An arginine on one of the target's helices marks this site, close to a glutamate and to an exposed strand of mostly hydrophobic residues. The target is catabolite control protein B from Lactobacillaceae, and the binder is a 66-residue miniprotein. All structures here are models, and the effects on binding are estimates that no experiment has checked.

Target sequence: MEKKMTTIYDIAKKVGCAPSTVSKYITKHGYVSQAMGKKIATAMQDLNYHYNGIARALSTSTSNRIGIVVPFLDHPYFQGLVNAISEALAKAGKEVVIFPTRYAIASEQRALSELVHHLIDGLIITSHALPRHEINKYQVYGTIVFCESSTDPTVKSVNIDRTTAMIDLFSALKKRRLTRLGFFFIRRPENSITTTETLAAYHQVFNCHPAPDFIRYHCRNFADGQKATRQMLAAQPAIQAILTESDISAAGAQQEITRQDKDIQVVGQGNYLLSSLLNFSSIDQHLPEIGQQAVDLVLGQAADPQKVIKFNFIDRI

Starting binder: MAAYRGVLYSVEKDEDGSVKITLKSTDPDEYEDQPPPDGDGAEYEDDILDIIDRLYEAYKEQLRKS

Computed backbone of the complex, before any changes:
């Protein structure tokens, strides 16, 4: 039965002490005699007291920490996002706590437990493996913000339009009659929203699906880009463009294309300096804006909580 | 606890392998740079220092205004 919420005032009344004495006992700030502590503990048990908003407010009045859940710190997208969030938090006078989870459920639960125990005031989740409905149960303990778009109005999230940039990319290739495309993904579509959205945008523009022989997976870094390109060019010599999920793997692809003296377009993601220096197309992901919006949301200071951050195709073809 | 460019940092690892990295800005003059004791969290060191380098520039600009 959860109809009656016991408060610190209910406990103080039953014990016959000041509410501040109960607060001192619960928060362990200040002196409470052993005899009084036993009375308070007994009353809490008798009244079925559960830690609630009043006790949370007392325990978090000095907290100045915001947590960031991130699967991989060594991935360029998440590096940029963590950097943007951390910078925005520092400018807002907040301490930064980072949970590199690698999509491990236990690690995500560790970050959520920090919210439960009021070791952090809020949590920014860049990506997660736990089902969202399980994470949402923790919103009573503090503010949770997702860096993924959501249609659920009860969820705080950064609204991202990635699809428009992907359609622009494929439309630009189609207009130039560059239709034989290779794809270097990090994860398979059943495990990646980015891969799924890329393939959906391809289907929208070309009205077909890429054959499996034109797709390589597990392409994260520079060396992966080199290797996948070597394999792709050997298997599919008529390929006209290679699309990757990162400028880093795109640079590996571009180096191998140049080494073989081929005329093949490369498209990466991130629009890092590397894409300009090696003159390949990319996607500007606006990570500084995403990071700032996530921080504004977690601190309850967003001027436009519904702001849409659009990725841009950077055409260097 | 370690320190780099006026930021204190630590890496905590639980028995289940979960990791927590804490960054706390401080007065640059209070602590000299020092690596984590016993090599704790070495696999994250480069990433942490990169983050701190970016925070350092933002922190310096705020201090100039005060």
């Amino acid at each position: 039965m959860e109809k009656k919420m016991t408060t610190i005032y209910d406990i103080a009344k039953k014990v016959g002490c000041a509410p501040s004495t109960v607060s001192k006992y619960i928060t362990k700030h200040g002196y409470v005699s052993q005899a009084m502590g036993k009375k308070i503990a007994t009353a809490m048990q008798d009244l079925n007291y559960h830690y609630n908003g009043i006790a949370r407010a007392l325990s978090t009045s000095t907290s100045n920490r915001i947590g960031i859940v991130v699967p991989f710190l060594d991935h360029p997208y998440f590096q940029g996002l963590v950097n943007a969030i951390s910078e925005a938090l520092a400018k807002a006078g907040k301490e930064v706590v980072i949970f590199p989870t690698r999509y491990a459920i236990a690690s995500e639960q560790r970050a959520l437990s920090e919210l439960v125990h009021h070791l952090i005031d809020g949590l920014i989740i860049t990506s997660h493996a736990l089902p969202r409905h399980e994470i949402n149960k923790y919103q009573v303990y503090g503010t949770i913000v997702f860096c993924e778009s959501s249609t659920d109005p009860t969820v705080k999230s950064v609204n991202i339009d990635r699809t428009t940039a992907m359609i622009d990319l494929f439309s630009a290739l189609k207009k130039r009659r560059l239709t034989r495309l290779g794809f270097f993904f990090i994860r398979r579509p059943e495990n990646s929203i980015t891969t799924t959205e890329t393939l959906a945008a391809y289907h929208q523009v070309f009205n077909c699906h890429p054959a499996p022989d034109f797709i390589r997976y597990h392409c994260r870094n520079f060396a992966d880009g080199q290797k996948a390109t070597r394999q792709m060019l050997a298997a599919q010599p008529a390929i006209q463009a290679i699309l990757t999920e990162s400028d880093i793997s795109a640079a590996g692809a571009q180096q191998e294309i140049t080494r073989q003296d081929k005329d093949i377009q490369v498209v990466g993601q991130g629009n890092y300096l590397l894409s300009s220096l090696l003159n390949f197309s990319s996607i500007d992901q606006h990570l500084p804006e995403i990071g700032q919006q996530a921080v504004d949301l977690v601190l309850g200071q967003a001027a436009d909580p519904q702001k849409v951050i659009k990725f841009n195709f950077i055409d260097r073809i | 606890m370690a320190a780099y460019r006026g930021v204190l940092y630590s890496v905590e690892k639980d028995e289940d392998g979960s990791v927590k990295i804490t960054l706390k800005s401080t007065d640059p003059d209070e602590y000299e740079d020092q690596p984590p004791p016993d090599g704790d969290g070495a696999e994250y060191e480069d990433d942490i220092l990169d983050i701190i380098d970016r925070l350092y520039e933002a922190y310096k600009e705020q201090l100039r205004k005060s």

That arginine is the target's R110. The binder's third strand pairs with the target's strand at V96 and I98, while its helix lies across target residues L73, V82, N83, S86 and E87. Each step mutates the reference, meaning the best design so far. Mutated positions always belong to the binder, and their contact partners to the target.

Step 1 is I21L/Y44W. On the third strand, I21 makes a backbone hydrogen bond with I98 and rests against P100; on the helix, Y44 touches L73 and P100. Relative to the reference, the pair is predicted to weaken the association greatly. No reliable pose emerges. Leucine favors strands less than isoleucine does, and tryptophan may fit poorly, but either could be responsible.

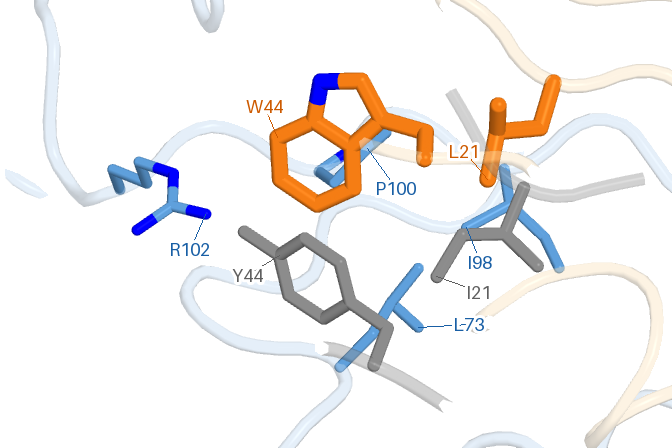
I21L/Y44W near target L73, I98 and P100, with old side chains gray, new ones orange and target residues blue. These views use one predicted model apiece and draw its polar contacts as dashes; the text goes by what most predictions agree on, which may be fewer bonds.

Step 2 is K20W. This strand lysine lies against V97, F99 and R110 and forms a salt bridge with E114. In the models, the variant seems to bind far less strongly than the reference. Its placement is uncertain. A rigid, uncharged ring probably cannot replace a flexible chain that both covers hydrophobic surface and pairs with a glutamate.

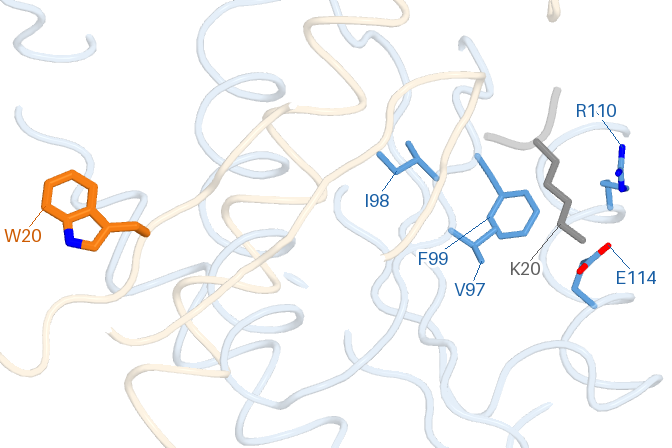
K20W laid onto the earlier pose, with target V97, F99, R110 and E114.

Step 3 is Q62E, late in the helix, where the glutamine only grazes A90 and K91. Benchmarked against the reference, the variant ranks much lower for predicted binding. It has no dependable pose. Such light contacts do not explain the loss, although repulsion from the target's nearby E87 is conceivable.

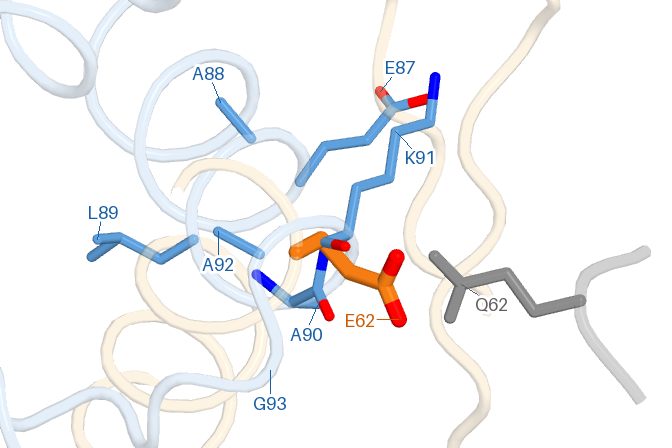
Q62E laid onto the earlier pose, beside target E87, A90 and K91.

Step 4 is I21W/D47W. I21 pairs with I98 and touches P100, while the helix residue D47 meets L73. The combination is likely, by prediction, to be very detrimental relative to the reference. The model cannot settle on a complex. Two large rings may crowd the interface, though their separate effects are unknown.

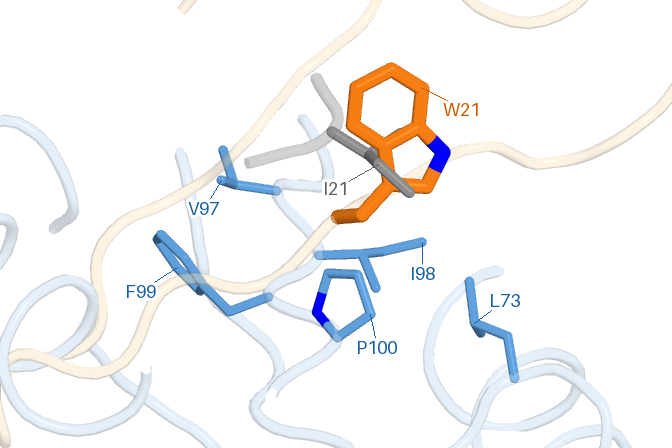
I21W laid onto the earlier pose, near target L73, I98 and P100.

Step 5 is S18E/K20S. On the third strand, S18 touches S107 and hydrogen-bonds to R110, and K20 spans V97, F99, R110 and E114. The mutations sharply weaken the computed association compared with the reference. No trustworthy pose results. Serine lacks lysine's reach and charge, a plausible cause, but S18E may contribute too.

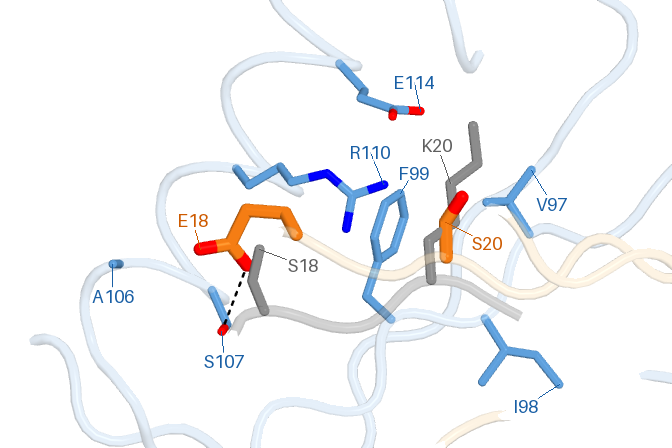
S18E/K20S with target V97, F99, S107, R110 and E114.

Step 6 is Y59R, at a helix position with no consistent target contact. The variant appears to bind more strongly than the reference in the prediction, and it becomes the new reference. The arginine finds no steady partner either, so contacts do not account for the gain. An effect on the binder's own helix or overall charge is possible.

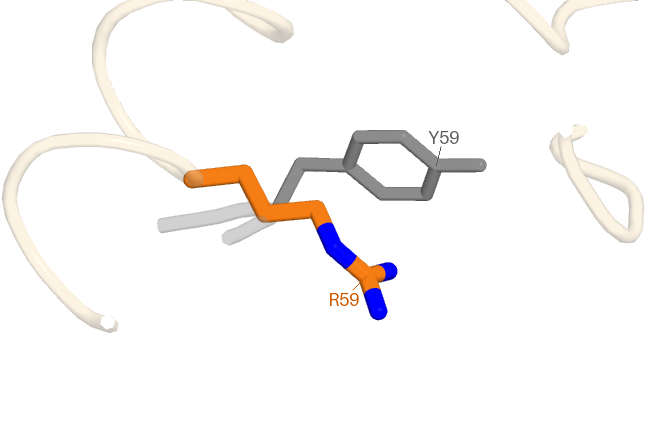
Y59R, with no target residue close enough to draw.

Step 7 is S18D/V19P. S18 touches S107 and R110, with a backbone hydrogen bond to the latter, and its strand neighbor V19 rests on P100. Against the reference, this variant ranks lower for predicted binding. D18 forms a salt bridge with R102 and a hydrogen bond with S107 but leaves R110, while P19 still meets P100. Packing is lost between I21 and I98, L23 and V96, and Y44 and L73. Proline may distort the strand, or the aspartate may pull it aside.

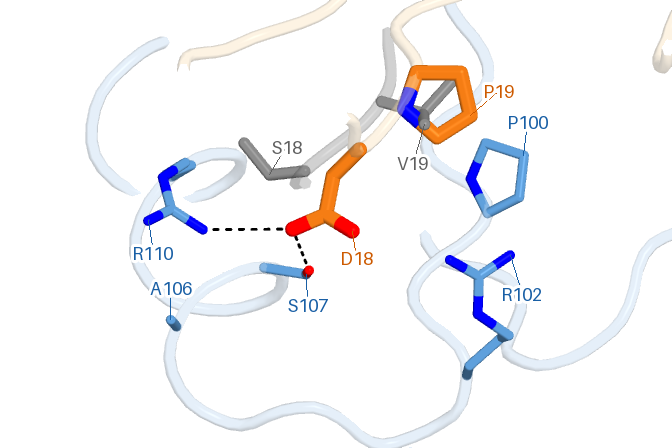
S18D/V19P near target P100, R102, S107 and R110.

Step 8 is Y44L/R54E, both in the helix. Y44 covers L73 and P100, and R54 lies against N83. The pair is expected to be strongly detrimental to binding relative to the reference. The models give no convincing arrangement. Losing the ring could matter, as could reversing a charge on a helix that faces the target's E87.

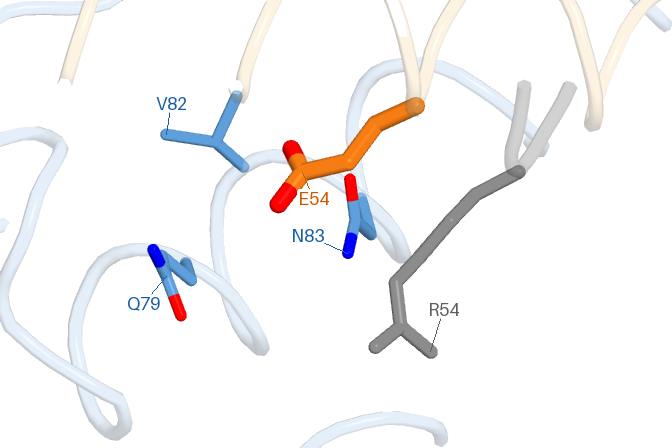
R54E laid onto the earlier pose, beside target Q79, V82 and N83.

Step 9 is E12I/Q62R. E12, on the second strand, forms a salt bridge with R110, and Q62 just brushes K91. Relative to the reference, the mutations strengthen the predicted association, and both are carried forward. I12 has no lasting target contact, R62 settles against K91, and I21 loses its packing on I98. The E12 salt bridge is evidently dispensable here. Together with Q62E, the result hints that position 62 prefers positive charge to negative, but isoleucine's taste for strands could also explain the gain.

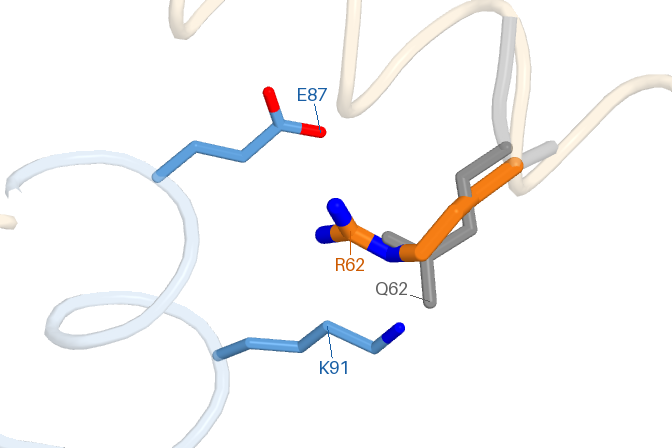
Q62R with target E87 and K91.

Step 10 is K20R. The lysine now touches V97 and F99 and pairs with E114. The variant seems, as modeled, to bind about as strongly as the reference, which stays unchanged. Arginine keeps those contacts and the salt bridge, while approaching the like-charged R65. Either long, positive side chain appears to serve.

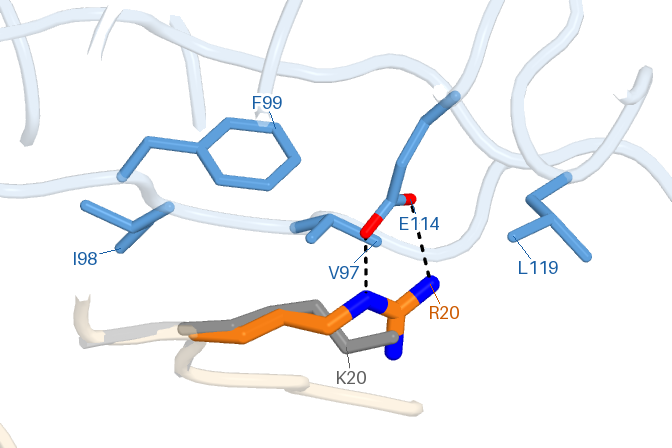
K20R near target V97, F99 and E114, with the old binder laid onto the new pose.

Step 11 is D47Q, where the helix aspartate rests against L73. Benchmarked against the reference, the variant ranks about equally for predicted binding and is not kept. Glutamine touches both L73 and D74. Neither the added contact nor the removal of a negative charge seems to count for much.

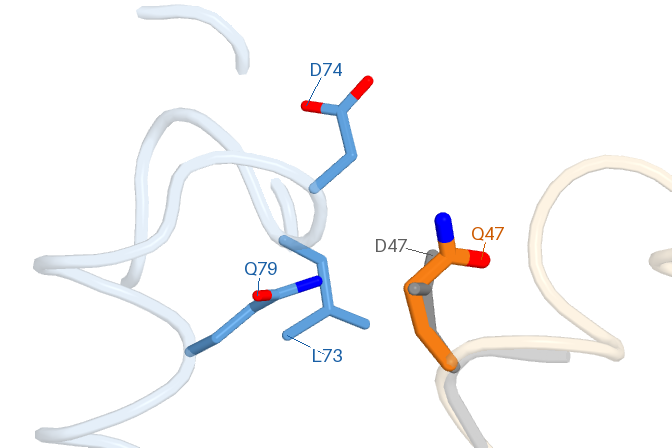
D47Q near target L73, D74 and Q79, with the old binder laid onto the new pose.

Step 12 is I51N/A58R. Along the helix, I51 sits on V82 and A58 against E87. The models make this pair likely to be highly detrimental relative to the reference. They yield no credible pose. Asparagine puts a polar group on a hydrophobic contact, and arginine may be too large for alanine's space despite its opposite charge to E87. The two effects cannot be separated.

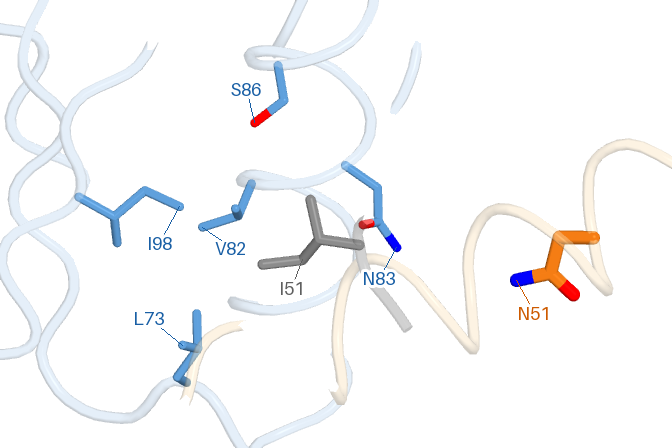
I51N laid onto the earlier pose, among target L73, V82, S86 and I98.

Step 13 is Y44E/D50N. Y44 lies over L73 and P100, while D50, also in the helix, hardly reaches N83. Compared with the reference, the mutations weaken the modeled association. E44 only skims L73, N50 has no regular partner, and the binder's D16 gains contact with R110. The probable cost is uncovering the hydrophobic patch beneath the tyrosine, although D50N is not tested alone.

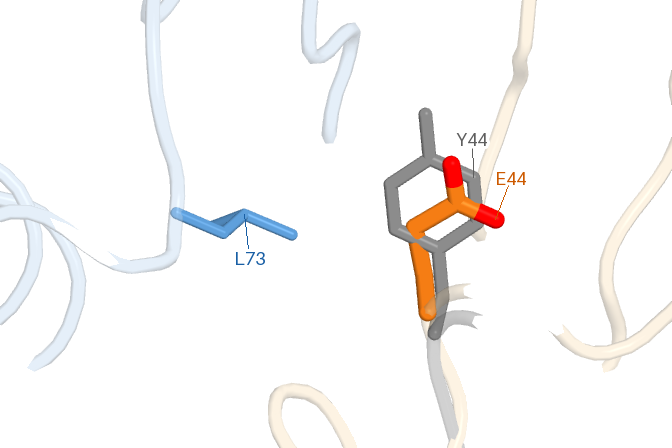
Y44E beside target L73, with the old binder laid onto the new pose.

Step 14 is D14Q. This second-strand aspartate lies against R110 and forms a salt bridge with it. Predicted binding seems about as strong as for the reference, which is retained. Glutamine keeps the contact without the salt bridge, and the binder's S18 loses a hydrogen bond to S107. Exposed charge pairs often contribute little, which may be the case here.

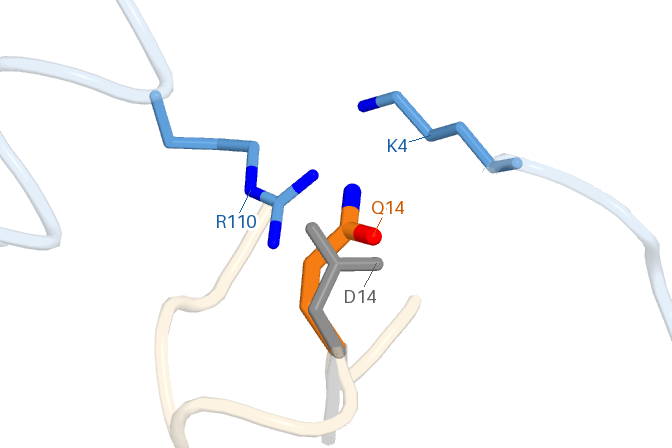
D14Q with target K4 and R110.

Step 15 is S25P/D47Q. S25, on the third strand, has no persistent target contact, and D47 touches L73. Set against the reference, the variant ranks higher for predicted binding and replaces it. P25 lightly contacts A90, K94 and E95, Q47 stays on L73, and S18 no longer lies against R110. Since D47Q alone is neutral on the same background, the proline is the likelier source of the gain, perhaps by stiffening the backbone just beyond the paired segment.

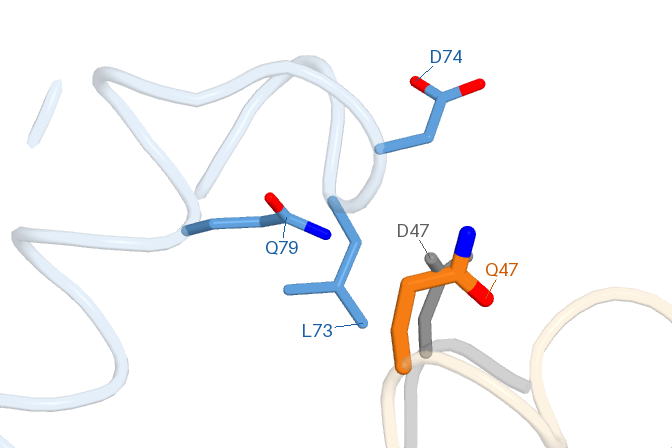
D47Q beside target L73, D74 and Q79.

Step 16 is D16T/K20Y. The loop residue D16 forms a salt bridge with R110. K20 touches V97 and F99 and pairs with E114, near R65. The combination is predicted to be detrimental relative to the reference. T16 loses steady contact, and Y20 keeps V97 and F99 but trades E114 for a hydrogen bond to R110. Elsewhere, T22 meets V97, E43 pairs with R102, and L23 loses its packing on V96. Removing two salt bridges probably outweighs the new contacts, though neither mutation can be singled out.

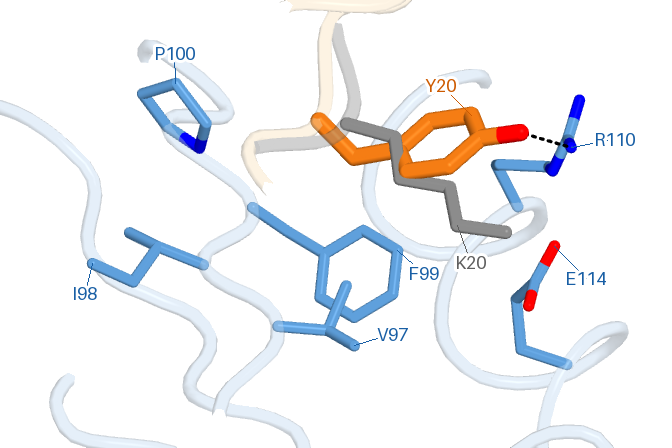
K20Y near target V97, F99, R110 and E114, with the old binder laid onto the new pose.

The best design comes from step 15 and carries E12I/S25P/D47Q/Y59R/Q62R. It ranks far above the start for predicted binding, with a confidently modeled interface.

Final binder: MAAYRGVLYSVIKDEDGSVKITLKPTDPDEYEDQPPPDGDGAEYEDQILDIIDRLYEARKERLRKS

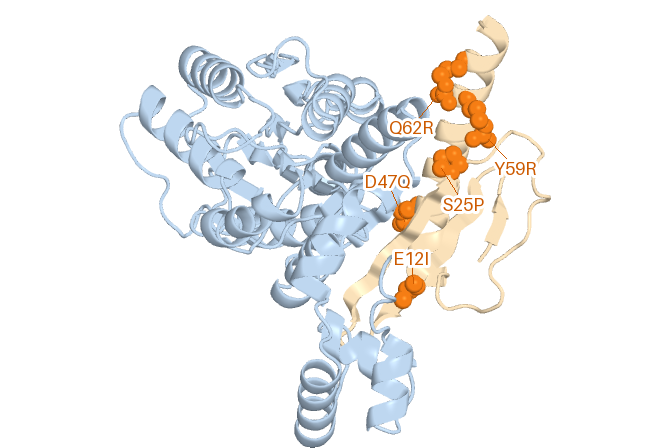
The final complex, with the target pale blue, the binder pale orange and side chains that differ from the start as orange spheres.

The predictions favor a binder that pairs its strand with the target's I98 and V96 through I21 and L23. Position 20 needs a long, positive side chain, lysine or arginine, to cross V97 and F99 and reach E114. On the helix, the models favor keeping Y44 over L73 and P100, hydrophobic I51 on V82 and small A58 against E87, although these positions change only in paired mutations. The acidic D14 and D16 face R110, but the salt bridges from positions 12 and 14 each appear expendable.

The predicted gains come from the margins: arginine at 59, arginine at 62 together with isoleucine at 12, and probably proline at 25. Uncharged residues at 20 and glutamate at 62 are best avoided. On the weaker evidence of paired mutations, so are replacements of I21 or Y44, proline at 19, a polar residue at 51 and an acid at 54.